# Tuning a minibinder against a DinB family protein

The target is a DinB family protein from a Chloroflexota bacterium: MSHRQDALRAKLVEAQRELLQTLDTVSDDDWQRVGPNNEGWSIRDLLVHLTTSEVGFVPTLKKMAAGQGGVPQDFDPNRWNAGQSRRNTEASPAMLRQQLETAHQEMLQLLETLDDTALDQRGHMSSGVDGSTEDNFLLVASHKRSHTEDMRAALSQASNVAS

The starting design is a helical minibinder of 79 residues: MSEELREEKESLLAAIKHAAREHDSLALEFFKAYARSFKNNPQDRKDLLSFLKSQEERAKKEGEEELAEMLRELIEVVQ

Co-folded model of the target and the binder:
């Protein structure tokens, strides 16, 4: 693995470790907790969002790394994202976590196949951010870490009040 | 079946048809990832599976071999 691949892998692995450590602390009663400034999103809503995002990031990064832009032509991401959200209202946290962990491993496997030319390819992810493949791998890690912090804030706030 | 689910399936089919015409195998990987998520809701999974099988039969009948192949692969991930 190149130095760039090693650095990206380290950020992805650390973000995943932090998320899984946080999920391990969430009890059945905690999933409905809402933290400050989360726009009404519960911890469960954050897990749905992270899982569906990670699942979609893998094939998007694969197309981007191949120089094919990212999101497929004629794909309507708003319509499909709404459908994904609706379908996951009944998915268990355990099922969502398993799907997220699978997507994470696929992400690492993809990264291991990429050379510098692939990492330099530019594209667009559903977030509206344009950047290189490398930039978008960094975004995957930072997005995951940001929402892990949102979950931790929700857990900490409830601990200070309910206990 | 909800109007939103019907529109979603029709939108997916249109995107698959475009990808088949362009021989875009990487778009198929994208569609597989999203179709696989239907397994998170048993009713939507069953509905999508029925829809895909119907469209695969139509594609075969109309001689649209690449579309039929893409639909077959999506059926496999939803089953």
């Amino acid at each position: 693995m190149s130095h760039r691949q090693d650095a990206l892998r380290a950020k992805l692995v650390e973000a995943q470790r932090e998320l899984l450590q946080t999920l391990d602390t969430v009890s059945d009663d905690d999933w409905q907790r809402v933290g400050p400034n989360n726009e009404g999103w519960s911890i469960r809503d954050l897990l749905v969002h992270l899982t569906t995002s990670e699942v979609g990031f893998v094939p998007t990064l694969k197309k981007m790394a191949a120089g094919q832009g990212g999101v497929p032509q004629d794909f309507d991401p708003n319509r499909w994202n709404a459908g994904q959200s609706r379908r996951n209202t009944e998915a268990s946290p355990a099922m969502l976590r398993q799907q997220l962990e699978t997507a994470h491993q696929e992400m690492l496997q993809l990264l291991e196949t990429l050379d510098d030319t692939a990492l330099d390819q530019r594209g667009h992810m559903s977030s509206g951010v344009d950047g290189s493949t490398e930039d978008n791998f960094l975004l995957v890690a930072s997005h995951k870490r940001s929402h892990t912090e949102d979950m931790r804030a929700a857990l900490s706030q409830a601990s200070n009040v309910a206990s | 079946m909800s109007e939103e689910l019907r529109e979603e399936k029709e939108s997916l089919l249109a995107a698959i048809k475009h990808a088949a015409r362009e021989h875009d195998s990487l778009a198929l990987e994208f569609f597989k990832a999203y179709a696989r998520s239907f397994k998170n809701n048993p009713q939507d999974r069953k509905d999508l599976l029925s829809f895909l099988k119907s469209q695969e039969e139509r594609a075969k009948k109309e001689g649209e071999e690449e579309l039929a192949e893409m639909l077959r692969e999506l059926i496999e991930v939803v089953q």

The target site includes a helical stretch bearing Pro59, Lys62 and Lys63, a loop through Pro72 and Phe75, and a helix bearing Arg79, Trp80, Arg86 and Arg87. All structures and outcomes here come from computation, not from an assay. Every substitution is in the binder, and each variant is compared with the baseline, the best design so far.

## 1. Positions 4 and 30

Is the binder predicted to bind better or worse after changing glutamate 4 to arginine and phenylalanine 30 to leucine?

Result: Worse, and the variant cannot be placed reliably on the target. In the baseline, Phe30 on helix 2 lies against target Pro59, Pro72 and Phe75, while Glu4 on helix 1 grazes target Arg86. Leucine may fill that hydrophobic patch poorly, or the new arginine may repel Arg86.

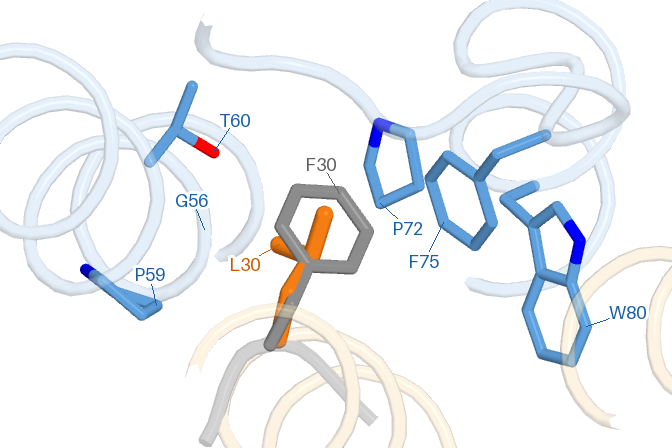
Phenylalanine 30 to leucine near target Pro59, Pro72 and Phe75, with the old side chain gray, the new one orange and target residues blue. Throughout, dashed lines are the polar contacts of just the one model drawn; the text counts only contacts that most of the models share.

## 2. Position 12

Does changing leucine 12 to isoleucine strengthen predicted binding?

Result: Yes, greatly, and this becomes the baseline. Neither side chain at this helix 1 position touches the target consistently, so direct contact does not explain the gain. The helix may settle differently: binder Glu4 gains a salt bridge to target Arg86, and Ser11 meets target Arg79, although Glu7 loses its bridge to that arginine.

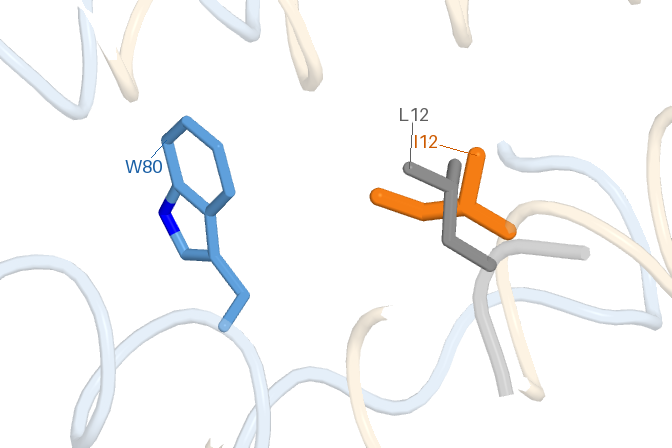
Leucine 12 to isoleucine, shown with target Trp80.

## 3. Positions 26 and 34

Is a variant changing leucine 26 to asparagine and tyrosine 34 to arginine expected to bind worse?

Result: Yes, much worse, with no dependable binding position. Both sites are on helix 2, where Leu26 rests against target Lys62 and Lys63, and Tyr34 against target Phe75 and Trp80. Asparagine offers less nonpolar surface, and arginine brings positive charge toward the target's own arginines. Either could be responsible.

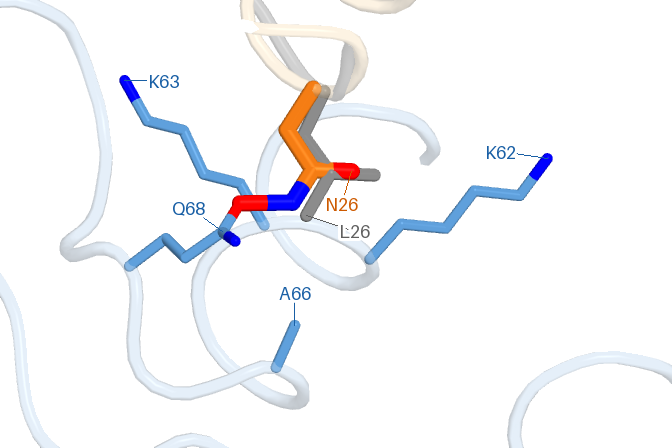
Leucine 26 to asparagine beside target Lys62 and Lys63.

## 4. Positions 27 and 44

What is the net predicted effect of changing alanine 27 to serine and aspartate 44 to glutamate?

Result: A gain in binding, and both substitutions join the baseline. On helix 3, Glu44 keeps the aspartate's salt bridges to target Arg86 and Arg87, and now lies against both side chains instead of Arg87 alone. On helix 2, Ser27 brushes target Lys63, as alanine does, and also Pro72. Glutamate's longer reach may help, but the two effects cannot be separated.

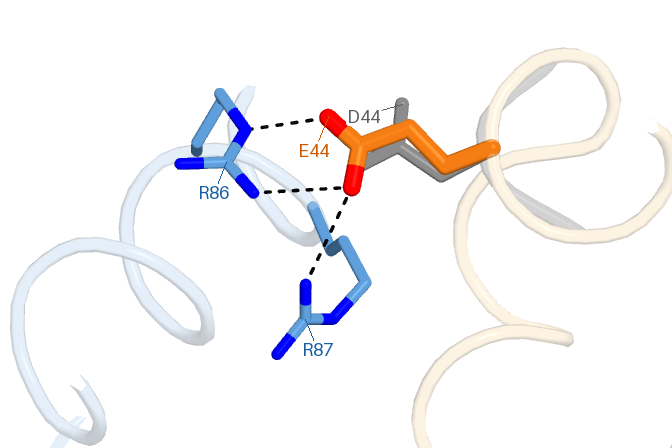
Aspartate 44 to glutamate beside target Arg86 and Arg87.

## 5. Position 44

Would changing glutamate 44 to tyrosine tighten or loosen the modelled grip on the target?

Result: Loosen it. Tyrosine still rests against target Arg86 and Arg87 but forms neither salt bridge. New binder contacts with target Asp74 do not compensate, which suggests that charge matters more here than bulk.

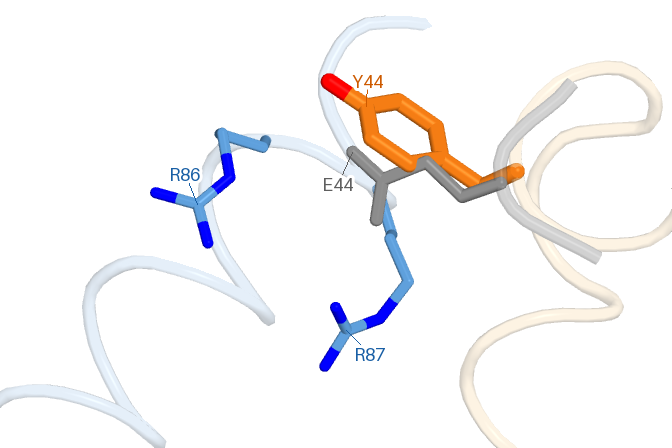
Glutamate 44 to tyrosine beside target Arg86 and Arg87.

## 6. Positions 30 and 38

Should we expect better or worse binding after changing phenylalanine 30 to tyrosine and phenylalanine 38 to tyrosine?

Result: Far worse. Tyr30 keeps contact with target Pro59, Pro72 and Phe75 but loses Trp80. Further along helix 2, Tyr38 stays against target Arg87 and adds a hydrogen bond to it. Burying a hydroxyl at position 30 may be costly, though position 38 could also contribute.

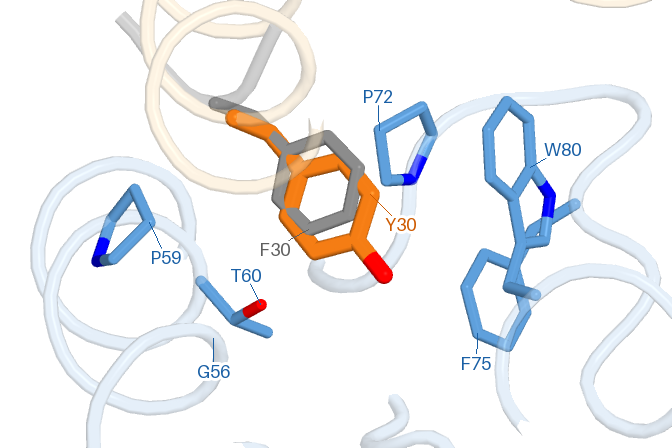
Phenylalanine 30 to tyrosine among target Pro59, Pro72, Phe75 and Trp80.

## 7. Positions 30 and 34

Does changing phenylalanine 30 to tyrosine and tyrosine 34 to tryptophan strengthen the computed interaction?

Result: No, it weakens. This time Tyr30 retains all the phenylalanine's partners, and Trp34 meets target Trp80 just as tyrosine does. These contacts do not explain the loss. The hydroxyl at position 30 is again a suspect, but it is not tested alone.

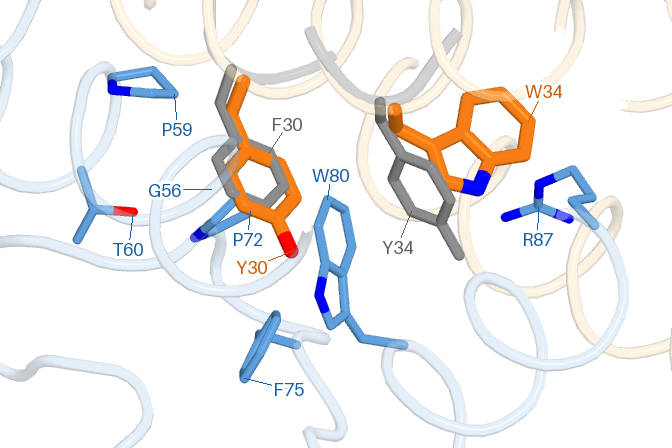
Phenylalanine 30 to tyrosine and tyrosine 34 to tryptophan, with target Pro59, Phe75 and Trp80.

## 8. Positions 8 and 29

Is binding predicted to suffer on changing glutamate 8 to aspartate and glutamate 29 to aspartate?

Result: Yes, severely. On helix 1, Asp8 keeps the salt bridges to target Arg86 and Arg87 and even adds one to Arg79. Position 29, on helix 2, barely reaches the target in either form. Binder Glu4 loses its bridge to Arg86, but the contacts hardly account for so large a drop. Aspartate is less comfortable in helices than glutamate, which may matter.

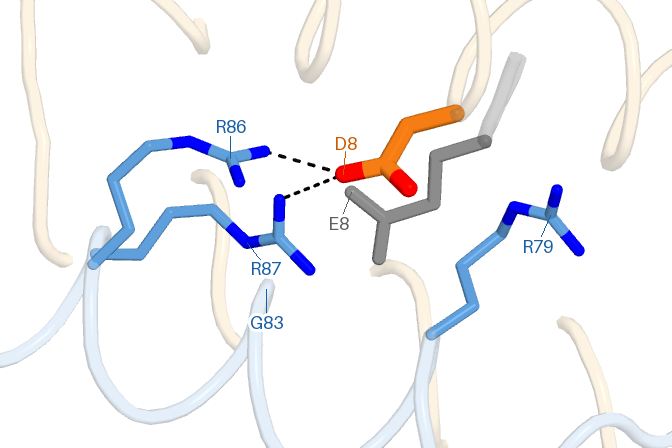
Glutamate 8 to aspartate among target Arg79, Arg86 and Arg87.

## 9. Position 4

What net effect on binding is predicted for changing glutamate 4 to aspartate?

Result: Essentially none, and the baseline stays. The shorter side chain gives up the salt bridge to target Arg86 and only skims it. That bridge, near the binder's N-terminus, appears dispensable.

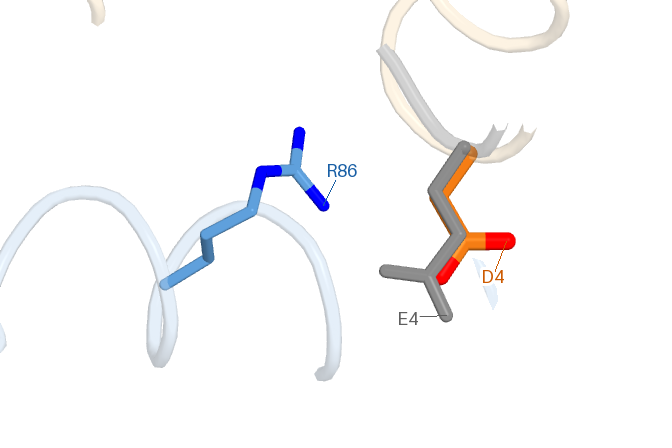
Glutamate 4 to aspartate beside target Arg86.

## 10. Positions 5 and 34

Would changing leucine 5 to glutamine and tyrosine 34 to lysine tighten or loosen the predicted hold?

Result: Loosen it. Gln5 on helix 1 makes fuller contact with target Arg86 than leucine does, and Lys34 still lies against target Trp80. However, binder Asn40 loses its contacts with target Met95 and Gln99. Lysine's positive charge near target Arg79 may be unfavorable, though the glutamine cannot be ruled out.

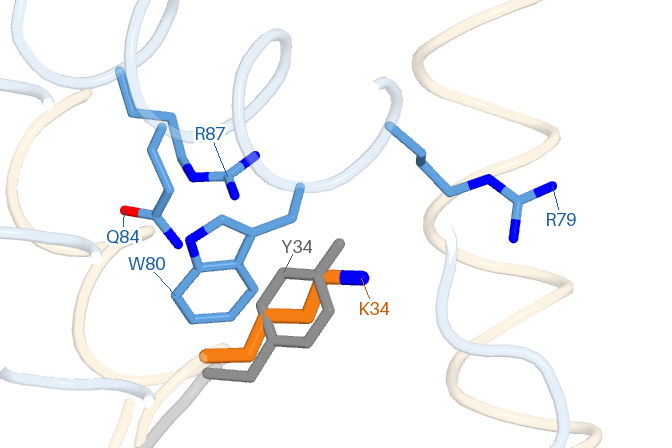
Tyrosine 34 to lysine near target Arg79 and Trp80.

## 11. Positions 34 and 37

Is modelled binding better or worse after changing tyrosine 34 to glutamate and serine 37 to methionine?

Result: Better, and both substitutions are carried forward. Glu34 keeps the contact with target Trp80 and adds a salt bridge to Arg79. One helical turn away, Met37 trades serine's hydrogen bond to target Gln84 for packing against Gln84 and Val55. The new charge pair and the added nonpolar surface could each help.

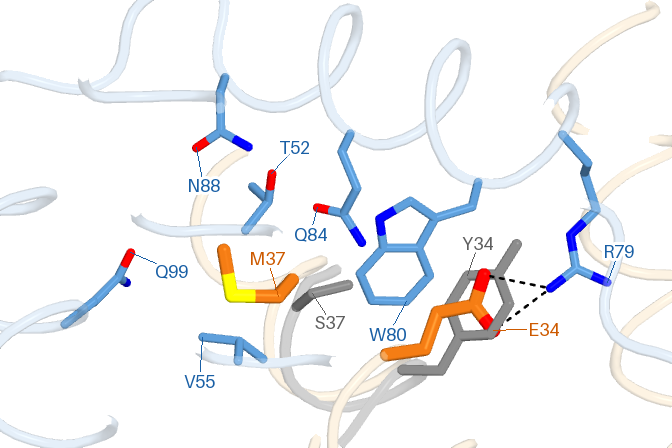
Tyrosine 34 to glutamate and serine 37 to methionine, with target Val55, Arg79, Trp80 and Gln84.

## 12. Positions 34 and 44

Does changing glutamate 34 to serine and glutamate 44 to lysine improve predicted binding?

Result: No, it becomes much weaker, and no convincing complex emerges. The baseline's Glu34 pairs with target Arg79, and its Glu44 with Arg86 and Arg87. Removing one negative charge and reversing the other probably leaves this arginine cluster poorly matched.

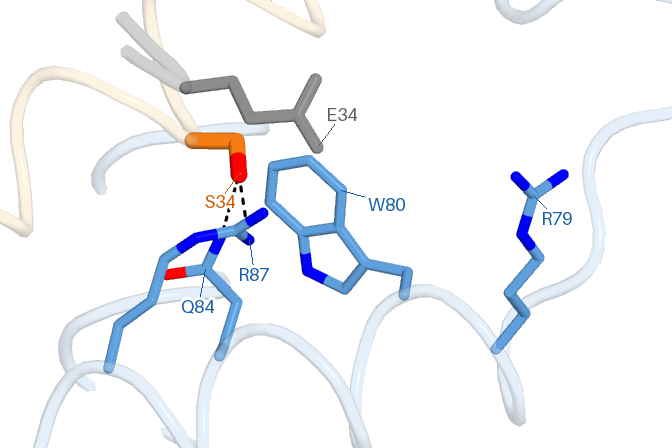
Glutamate 34 to serine near target Arg79 and Trp80.

## 13. Position 8

Is a variant changing glutamate 8 to tyrosine expected to bind worse?

Result: Yes, far worse. Glu8 lies against target Arg79 and bridges to Arg86 and Arg87, whereas tyrosine only grazes Arg87. Binder Glu44 also loses its hold on Arg87. This single substitution suggests that Glu8 anchors the charged network.

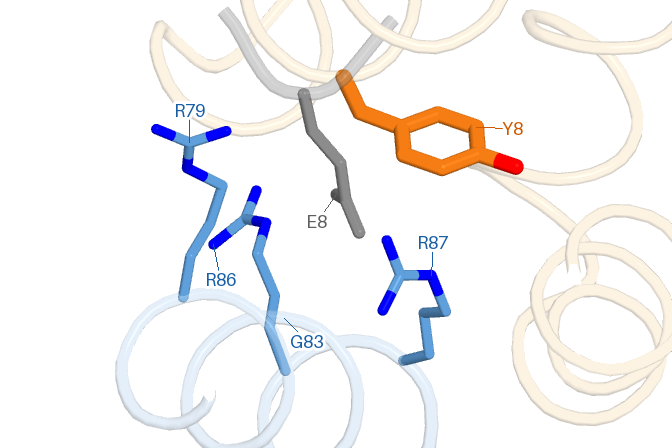
Glutamate 8 to tyrosine among target Arg79, Arg86 and Arg87.

## 14. Positions 26 and 40

What is the net computed effect of changing leucine 26 to aspartate and asparagine 40 to phenylalanine?

Result: A large loss in binding, with the binder's placement left uncertain. In the baseline, Leu26 nestles against target Lys62, Lys63 and Gln68. Asn40, at the far end of helix 2, touches target Met95 and hydrogen-bonds to Asn88 and Gln99. Phenylalanine cannot make those bonds, and aspartate may be a poor partner for the lysines' hydrocarbon stems despite its charge. Either change may be to blame.

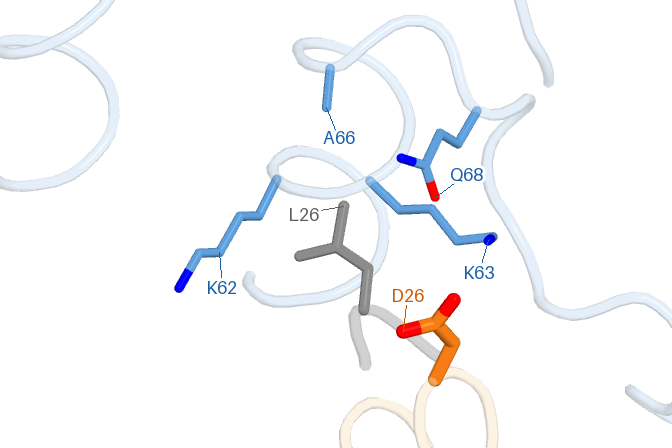
Leucine 26 to aspartate near target Lys62, Lys63 and Gln68, with the variant laid onto the baseline's pose.

## 15. Position 34

Would changing glutamate 34 to valine tighten or loosen the predicted grip?

Result: Loosen it. Valine preserves contact with target Trp80 but cannot form the salt bridge to Arg79. With nothing else substituted, this supports a role for the glutamate's charge, although valine also suits helices less well.

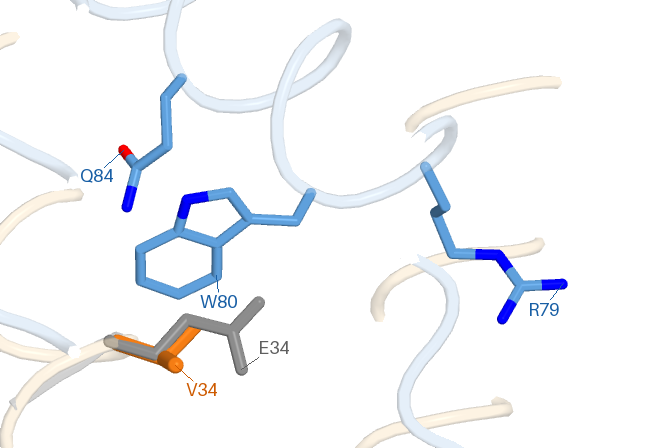
Glutamate 34 to valine near target Arg79 and Trp80.

## 16. Position 4

Is the binder predicted to bind better or worse after changing glutamate 4 to glutamine?

Result: Neither, it should be similar, and the baseline is kept. Glu4 only brushes target Arg86 in this baseline, while Gln4 hydrogen-bonds to it. A few binder contacts elsewhere disappear. Negative charge seems unnecessary at this position.

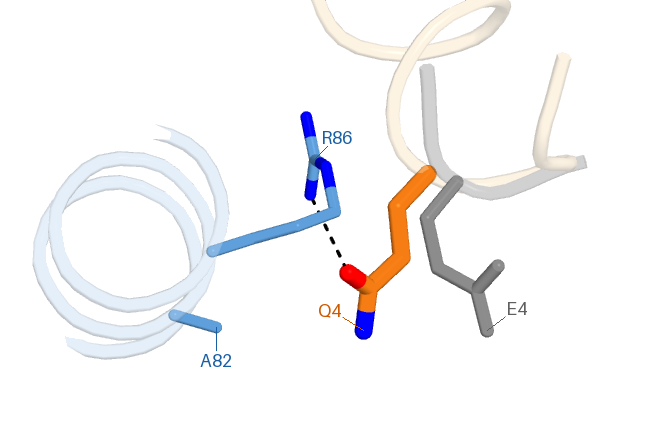
Glutamate 4 to glutamine beside target Arg86.

## 17. Position 24

Does changing aspartate 24 to tyrosine strengthen predicted binding?

Result: No, it weakens sharply, and the variant has no reliable position on the target. Asp24, in the loop before helix 2, forms a salt bridge with target Lys63 that tyrosine cannot make. Aspartate often caps the start of a helix, so the binder's own shape may suffer too.

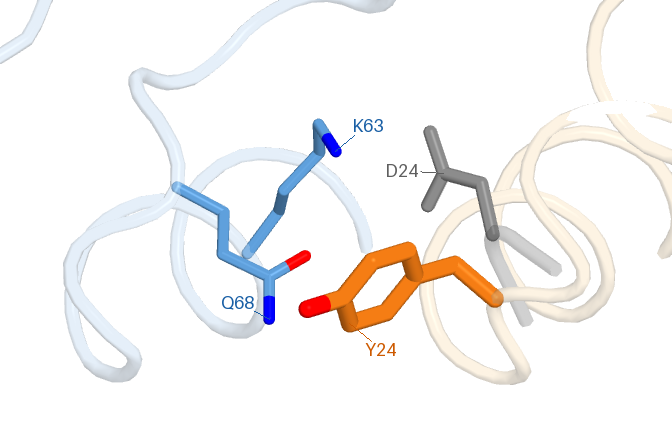
Aspartate 24 to tyrosine near target Lys63 and Gln68, with the variant laid onto the baseline's pose.

## The resulting design

The best design overall is variant 11: MSEELREEKESILAAIKHAAREHDSLSLEFFKAEARMFKNNPQERKDLLSFLKSQEERAKKEGEEELAEMLRELIEVVQ

It changes leucine 12 to isoleucine, alanine 27 to serine, tyrosine 34 to glutamate, serine 37 to methionine and aspartate 44 to glutamate. It is predicted to bind far better than the starting design, with a confidently modelled interface.

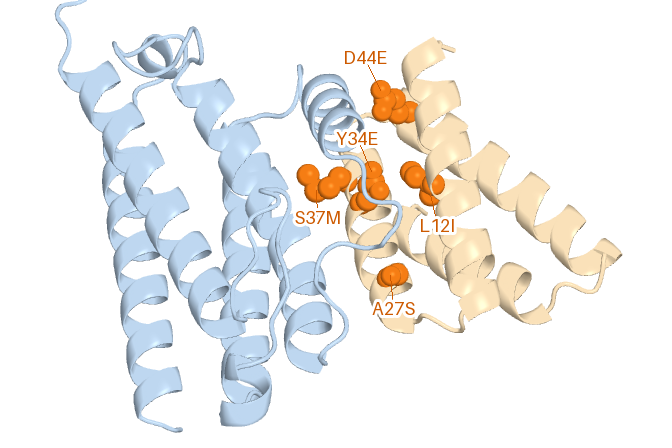
The final complex, with the target pale blue, the binder pale orange and the side chains that differ from the start as orange spheres.

## What this target wants

The predictions favor acidic side chains facing the target's basic residues: binder Glu8 and Glu44 toward Arg86 and Arg87, Glu34 toward Arg79, and Asp24 toward Lys63. Replacing any one with an uncharged residue lowers predicted binding, most sharply at positions 8 and 24. Position 4, by contrast, accepts aspartate or glutamine.

They also favor a largely nonpolar face on helix 2: binder Leu26 against target Lys62 and Lys63, Phe30 among Pro59, Pro72, Phe75 and Trp80, and Met37 against Val55. Binder Phe38 rests on target Arg87, and Asn40 supplies hydrogen bonds to Asn88 and Gln99. The evidence for these positions comes from paired substitutions, so it is less direct. Isoleucine is strongly preferred to leucine at position 12, despite making no lasting target contact.

The predictions argue against positive charge facing the arginine cluster, small polar residues at position 26, and leucine or tyrosine at position 30, though each appears only alongside another change. Extra hydrogen bonds or salt bridges do not by themselves guarantee a better predicted binder.